# Interface changes in a minibinder against N-(5'-phosphoribosyl)anthranilate isomerase

The binder covered a surface of β-strands, flanking loops and one side of a helix on N-(5'-phosphoribosyl)anthranilate isomerase from Shimia. The second strand of this 69-residue minibinder paired with a target strand, and its two helices lay across the adjoining surface. All structures and binding outcomes described here were predicted computationally rather than measured.

Target sequence, possibly a single domain: MQPTLAHTTTGQTWLDQVFKTLTTGETCAVKRRVADVDRECGRAALELAVRKRGWHLIETDRDFIILCDTSPFRVIC

Starting binder: SVYTMHEAGMRIRIYAPDVRDERAFFQRIRRRERRRLARQGGRDPEEDDLLRILRIILQAVERYLREHA

The predicted pose of the binder on its target:
């Protein structure tokens, strides 16, 4: 068995690309196929990454939908 | 928490701490995406599909909250 570093960090680079799309401000929602998520990072990794950012994750039959929280901040002093 | 809903023949699983806040959030997201698409002056089939899915999700959340009121 020979795991490679490119594969053993499955999904980290791929996830970074997905989340960069959301943070550029061009959109606040992206759709990715379930099959792509399972192949590139696994759903557990996606769920964890979304929860860490406080964003939202929805799963349908064929797609994951990731929603960034771009609502105005409340300043709490 | 994971909330499972069914709407328009679609199974929807929402990964959120509290689904009661999701209605307002999804309404904001849908409204923002509609405005962004209108500013671009065109219709993109993938963006249209995303907007329709967001509408279905909103409908599912509204029904869920009504049933669990």
């Amino acid at each position: 068995m020979q795991p490679t570093l490119a594969h053993t960090t499955t999904g980290q680079t791929w996830l970074d690309q997905v989340f960069k799309t959301l943070t550029t401000g061009e959109t606040c929602a992206v759709k990715r196929r379930v099959a792509d998520v399972d192949r590139e990072c696994g759903r557990a990794a996606l769920e964890l990454a979304v929860r860490k950012r406080g964003w939202h994750l929805i799963e349908t039959d064929r797609d994951f939908i990731i929603l960034c929280d771009t609502s105005p901040f409340r300043v709490i002093c | 928490s994971v909330y499972t809903m069914h709407e328009a023949g679609m199974r929807i699983r929402i990964y959120a701490p509290d689904v009661r806040d999701e209605r307002a959030f999804f309404q904001r997201i849908r409204r923002r995406e509609r405005r962004r698409l209108a500013r671009q002056g065109g219709r993109d089939p993938e963006e249209d599909d995303l907007l329709r899915i967001l509408r279905i999700i909103l409908q599912a959340v509204e029904r869920y909250l009504r049933e669990h009121a």

Each variant was made from, and compared with, the best design up to that point, called the baseline. All changes were in the binder.

## 1. M10E and L50F

Together, M10E and L50F ranked far lower than the starting design. Binder M10 had rested against target T60, and binder L50 against target A29 and I65. The variant could not be placed reliably on the target. Either the new charge or the bulkier ring may have disturbed that packing.

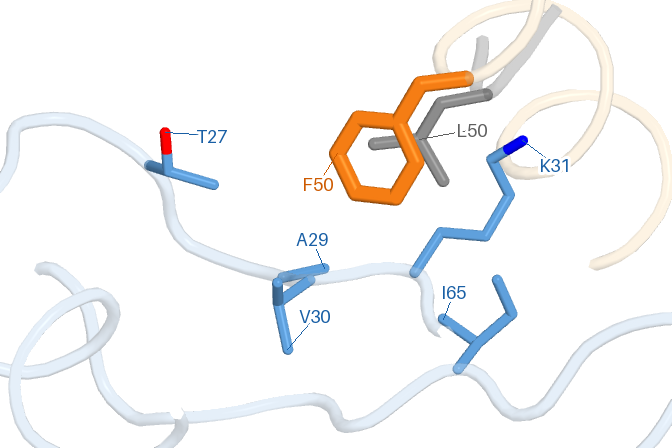
L50F is shown with the old side chain in gray, the new one in orange, and target T27, A29, V30, K31 and I65 in blue. These views use one predicted model apiece and draw its polar contacts as dashes; the text goes by what most predictions agree on, which may be fewer bonds.

## 2. I14F and I29N

The I14F and I29N changes were predicted to weaken binding greatly. Binder I14 on the pairing strand had touched target I58, while I29 in the first helix had met target C28. No dependable complex emerged, leaving crowding by phenylalanine and lost hydrophobic contact at position 29 both plausible.

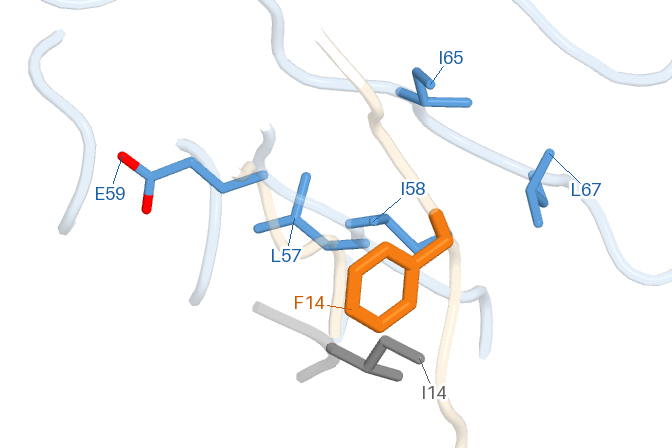
I14F is overlaid on the baseline pose near target L57, I58 and E59.

## 3. Y15M and V19P

Combining Y15M with V19P lowered the ranking sharply. Binder Y15 had packed against target E47 and L57, paired with the L57 backbone and hydrogen-bonded to E59. V19, in a binder loop, had no persistent contact. Methionine lacks tyrosine's ring and hydroxyl, and proline restricts the backbone, but the binding mode was too uncertain to favor either explanation.

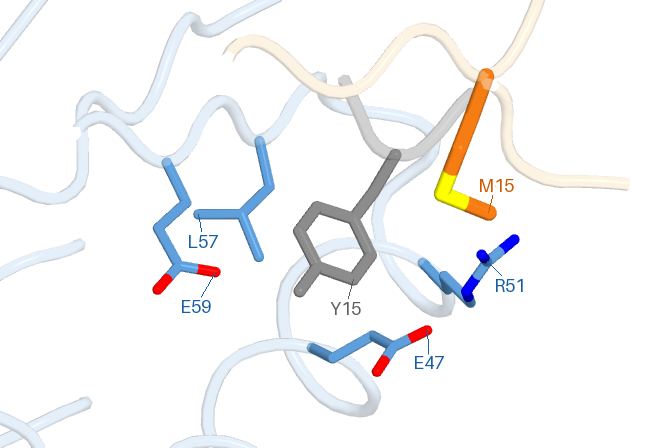
Y15M is superimposed on the baseline pose beside target E47, R51, L57 and E59.

## 4. R36V

R36V ranked far higher and became the baseline. In the binder's first helix, arginine had lain against target loop residues E26 and T27; valine instead met C28 and the strand residue A29. Binder I29, R32 and L50 gained packing against target H56, D69 and K31, respectively, although binder R11 lost its salt bridge to target D61. The compact nonpolar side chain probably let the helices settle more snugly.

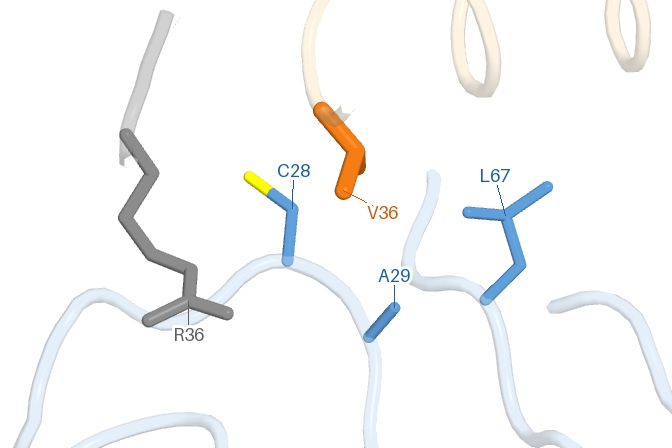
R36V appears near target C28, A29 and L67, with the old binder laid onto the new pose.

## 5. R13A and D49Y

Predicted binding was much weaker with R13A and D49Y. Binder R13 had formed a salt bridge with target E59, despite lying near the positive target R43, and binder D49 had formed one with target K31. Removing these charges may explain why no convincing complex was obtained, though their effects could not be separated.

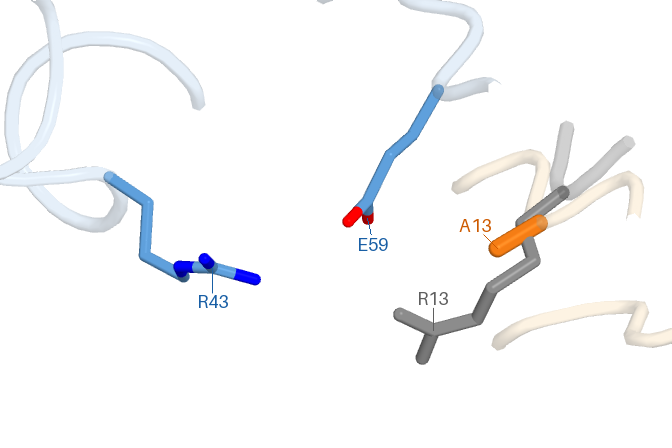
R13A is overlaid on the baseline pose beside target R43 and E59.

## 6. F25Y

F25Y left the ranking essentially unchanged and was not kept. The ring, in the binder's first helix, still lay against target H56 and now also hydrogen-bonded to it, while binder P17 lost contact with target R51. The added hydroxyl appeared tolerated without net benefit.

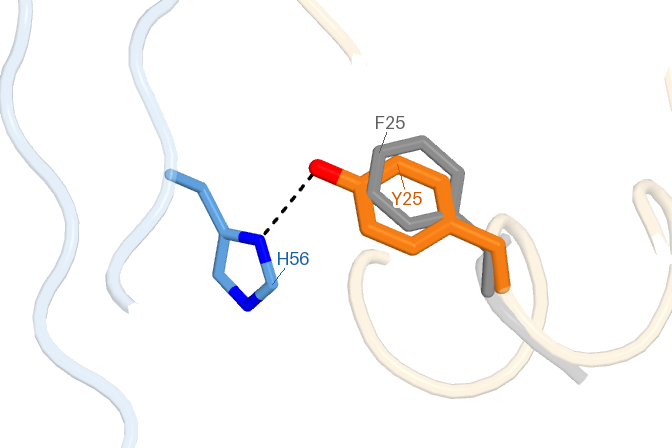
F25Y is shown next to target H56.

## 7. Y15R and P17D

The variant carrying Y15R and P17D ranked much lower. Binder Y15 had nestled against target E47, L57 and F64, and P17 in the following loop against target R51. Although the new charges could in principle complement E47 and R51, no reliable placement resulted. Charge pairing may have been a poor substitute for the packing of these rings.

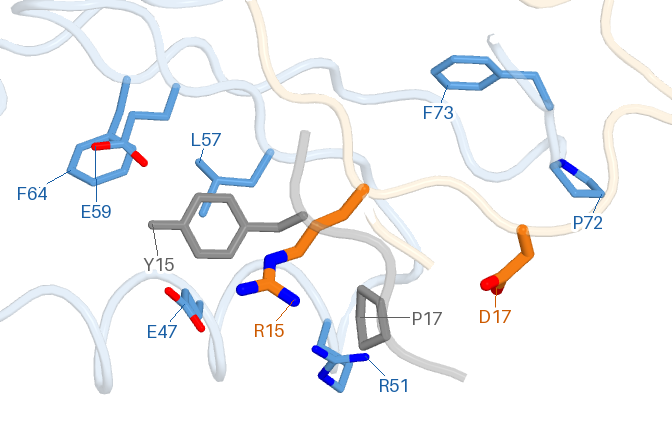
Y15R and P17D are shown among target residues including E47, R51, L57 and F64.

## 8. V36R and L50A

Pairing the reversion V36R with L50A was predicted to weaken binding severely. Binder V36 had covered target C28 and A29, and binder L50 had covered target A29, V30, K31 and I65. The variant's position was unresolved. Undoing the favorable valine change probably contributed, and the short alanine may have left a gap on the same patch.

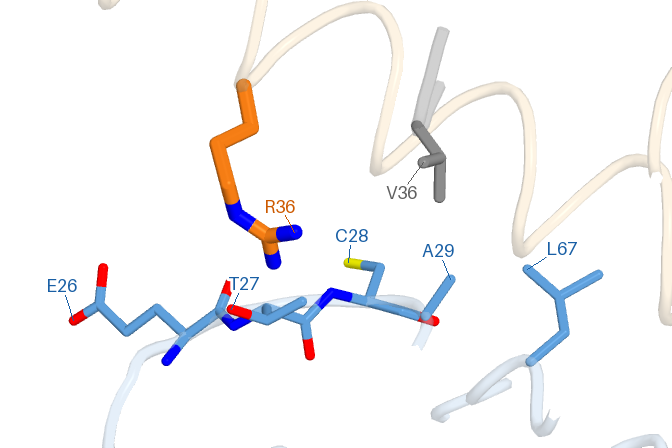
V36R is superimposed on the baseline pose near target E26, T27, C28 and A29.

## 9. V19P and I53T

With V19P and I53T, the design ranked about level with the baseline, which was retained. Binder position 19 still made no lasting contact. In the second helix, T53 kept isoleucine's contact with target I65 but not K31. Binder R39 gained contact with target T27, while binder R32 left target L67. Position 53 apparently tolerated some polarity, and the tolerance of proline pointed toward Y15M as the problem in variant 3, albeit on a different baseline.

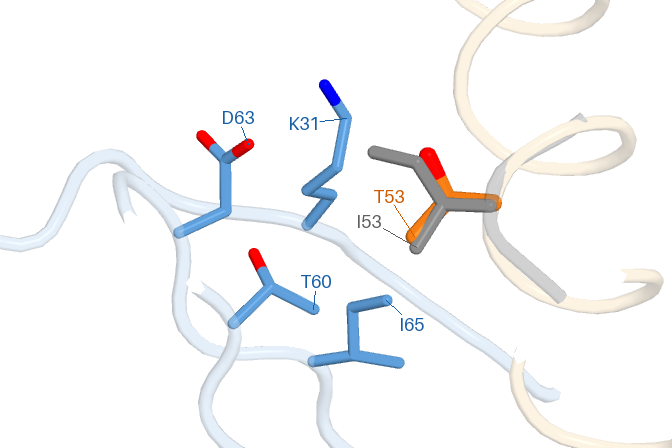
I53T is shown with target K31, T60, D63 and I65.

## 10. R13N and L50W

R13N with L50W ranked lower. Binder N13 preserved backbone pairing with target E59 but lost the salt bridge and packing. Tryptophan touched the same target residues as leucine, yet binder D49 lost its salt bridge to target K31 and binder I53 lost contact with target I65. The large ring may have displaced the second helix, although the loss at position 13 could also account for the result.

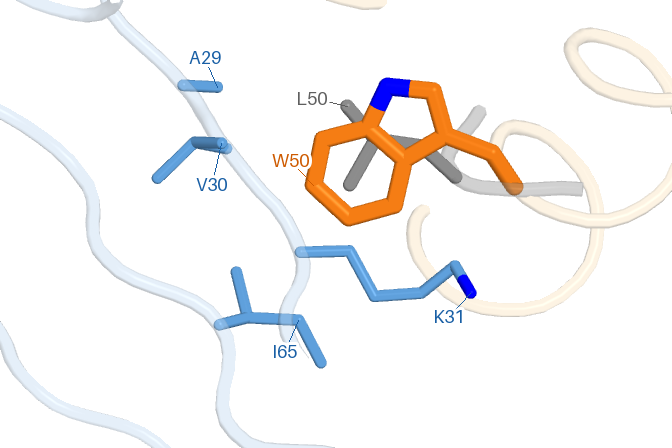
L50W is shown against target A29, V30, K31 and I65.

## 11. I14Q and L50M

A large drop in rank followed I14Q and L50M. Binder I14 had packed against target I58, and binder L50 against the patch around target A29 and I65. No trustworthy pose was found. A polar amide beside I58 was a plausible liability, but the more flexible methionine could not be excluded.

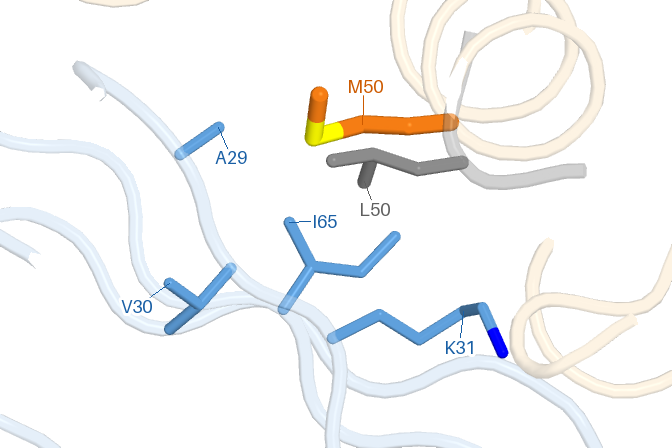
L50M is overlaid on the baseline pose beside target A29, V30, K31 and I65.

## 12. I29Y

I29Y alone was predicted to weaken binding. Isoleucine had touched target H56, and tyrosine also reached target I58 and L67. Binder R32 moved from target L67 to hydrogen-bond with H56 and the G54 backbone, and binder V36 lost target A29. The ring may have shifted the first helix at a cost exceeding the value of its new contacts.

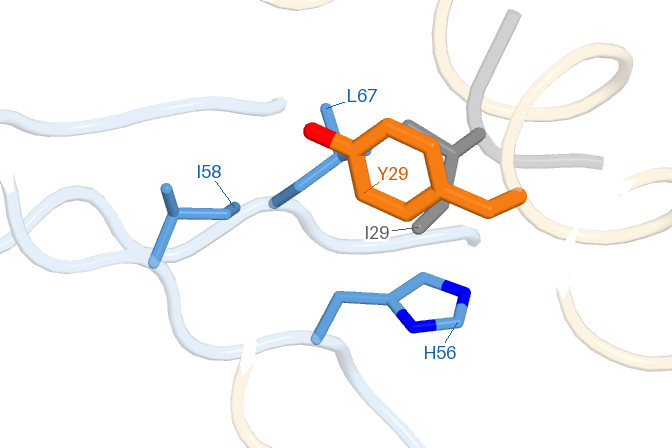
I29Y is shown with target H56, I58 and L67.

## 13. E46W

The single change E46W ranked far below the baseline. Binder E46, in the second helix, had formed a salt bridge with target K31, and the variant had no well-defined binding mode. Lost charge pairing, the bulk of tryptophan, or both may have been responsible.

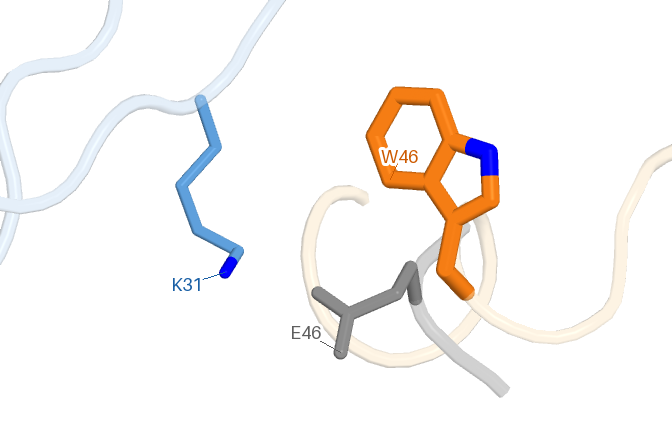
E46W is superimposed on the baseline pose near target K31.

## 14. I12H and D18Y

Introducing I12H and D18Y greatly weakened predicted binding. Binder I12 had only grazed target I58 and E59, whereas binder loop residue D18 had formed a salt bridge with target R51. The variant could not be positioned with confidence. Tyrosine removed the charge for that bridge, and histidine might have unsettled the binder's own strand.

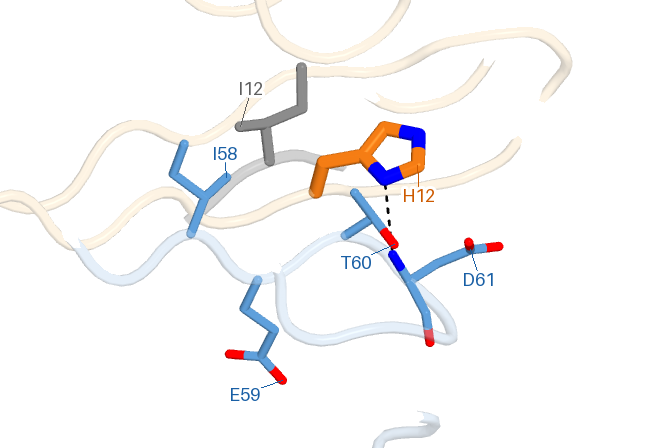
I12H is shown beside target I58, E59, T60 and D61.

## 15. R32N and I53D

R32N and I53D together ranked higher, and both entered the baseline. Binder R32 had touched target L67 and D69 and hydrogen-bonded to the C68 backbone. The shorter asparagine hydrogen-bonded to target H56 and D69 while packing against them and L67. Binder D53 exchanged packing against target K31 and I65 for a salt bridge with K31, despite the nearby negative target D63.

Binder R35 and E47 also gained hydrogen bonds to target T70 and T27, respectively, while binder D49 drew away from target K31. Better polar complementarity probably underlay the gain, but neither change was tested alone.

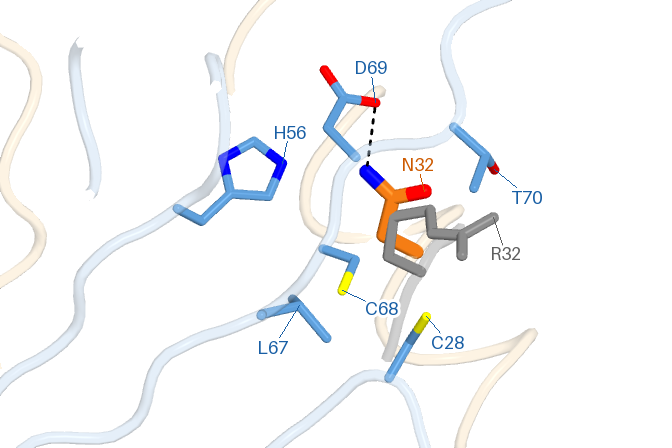
R32N is shown among target residues including H56, L67, C68 and D69.

## 16. Y15L and D49Q

Y15L with D49Q made no appreciable difference to the ranking and was not carried forward. Binder L15 retained packing against target E47 and L57 and backbone pairing with L57, but lost the F64 contact and E59 hydrogen bond. Binder R13 also stopped packing against E59. Binder position 49 only brushed target K31 before and after. On this baseline, tyrosine's ring and hydroxyl seemed dispensable when leucine took their place.

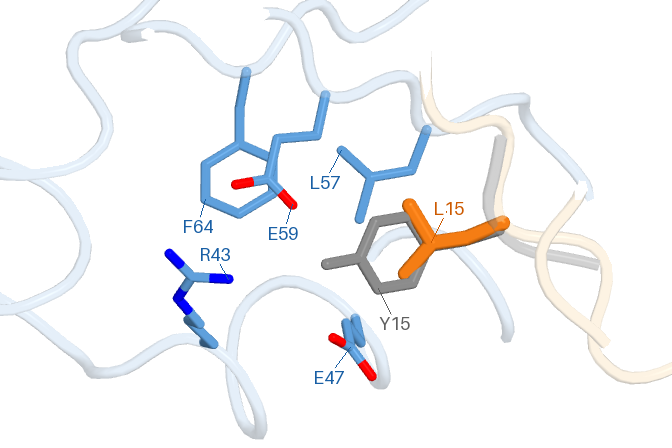
Y15L is shown with target R43, E47, L57, E59 and F64.

## The best design and what the predictions favor

The best design was variant 15, which carried R32N, R36V and I53D. It ranked far higher than the start, and its interface was predicted with confidence.

Final binder: SVYTMHEAGMRIRIYAPDVRDERAFFQRIRRNERRVLARQGGRDPEEDDLLRDLRIILQAVERYLREHA

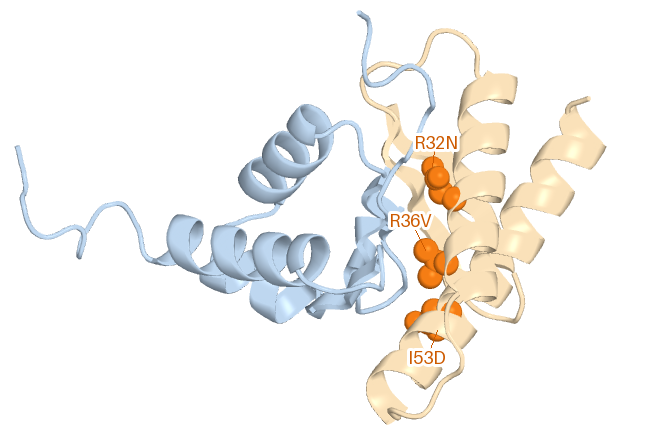
The final complex is shown with the target in pale blue, the binder in pale orange and side chains differing from the start as orange spheres.

The predictions favored a binder strand paired with target L57 and E59. Along it, binder R13 complemented target E59, I14 covered target I58, and tyrosine or leucine at position 15 packed against target E47 and L57. In the following loop, P17 and D18 met target R51.

On the binder's helices, the predictions favored aliphatic side chains of modest size: V36 against target A29, isoleucine rather than tyrosine at position 29 beside target H56, and L50 over target A29, V30 and I65. Around these, they favored the combination of an amide at position 32, between target H56 and D69, and an acid at position 53 facing target K31.

Single changes argued against arginine at binder position 36, tyrosine at 29 and tryptophan at 46. Paired changes argued less directly against replacing I14 or L50, putting methionine or arginine at position 15, or removing the charge of R13 or D18. Additional contacts did not by themselves strengthen predicted binding.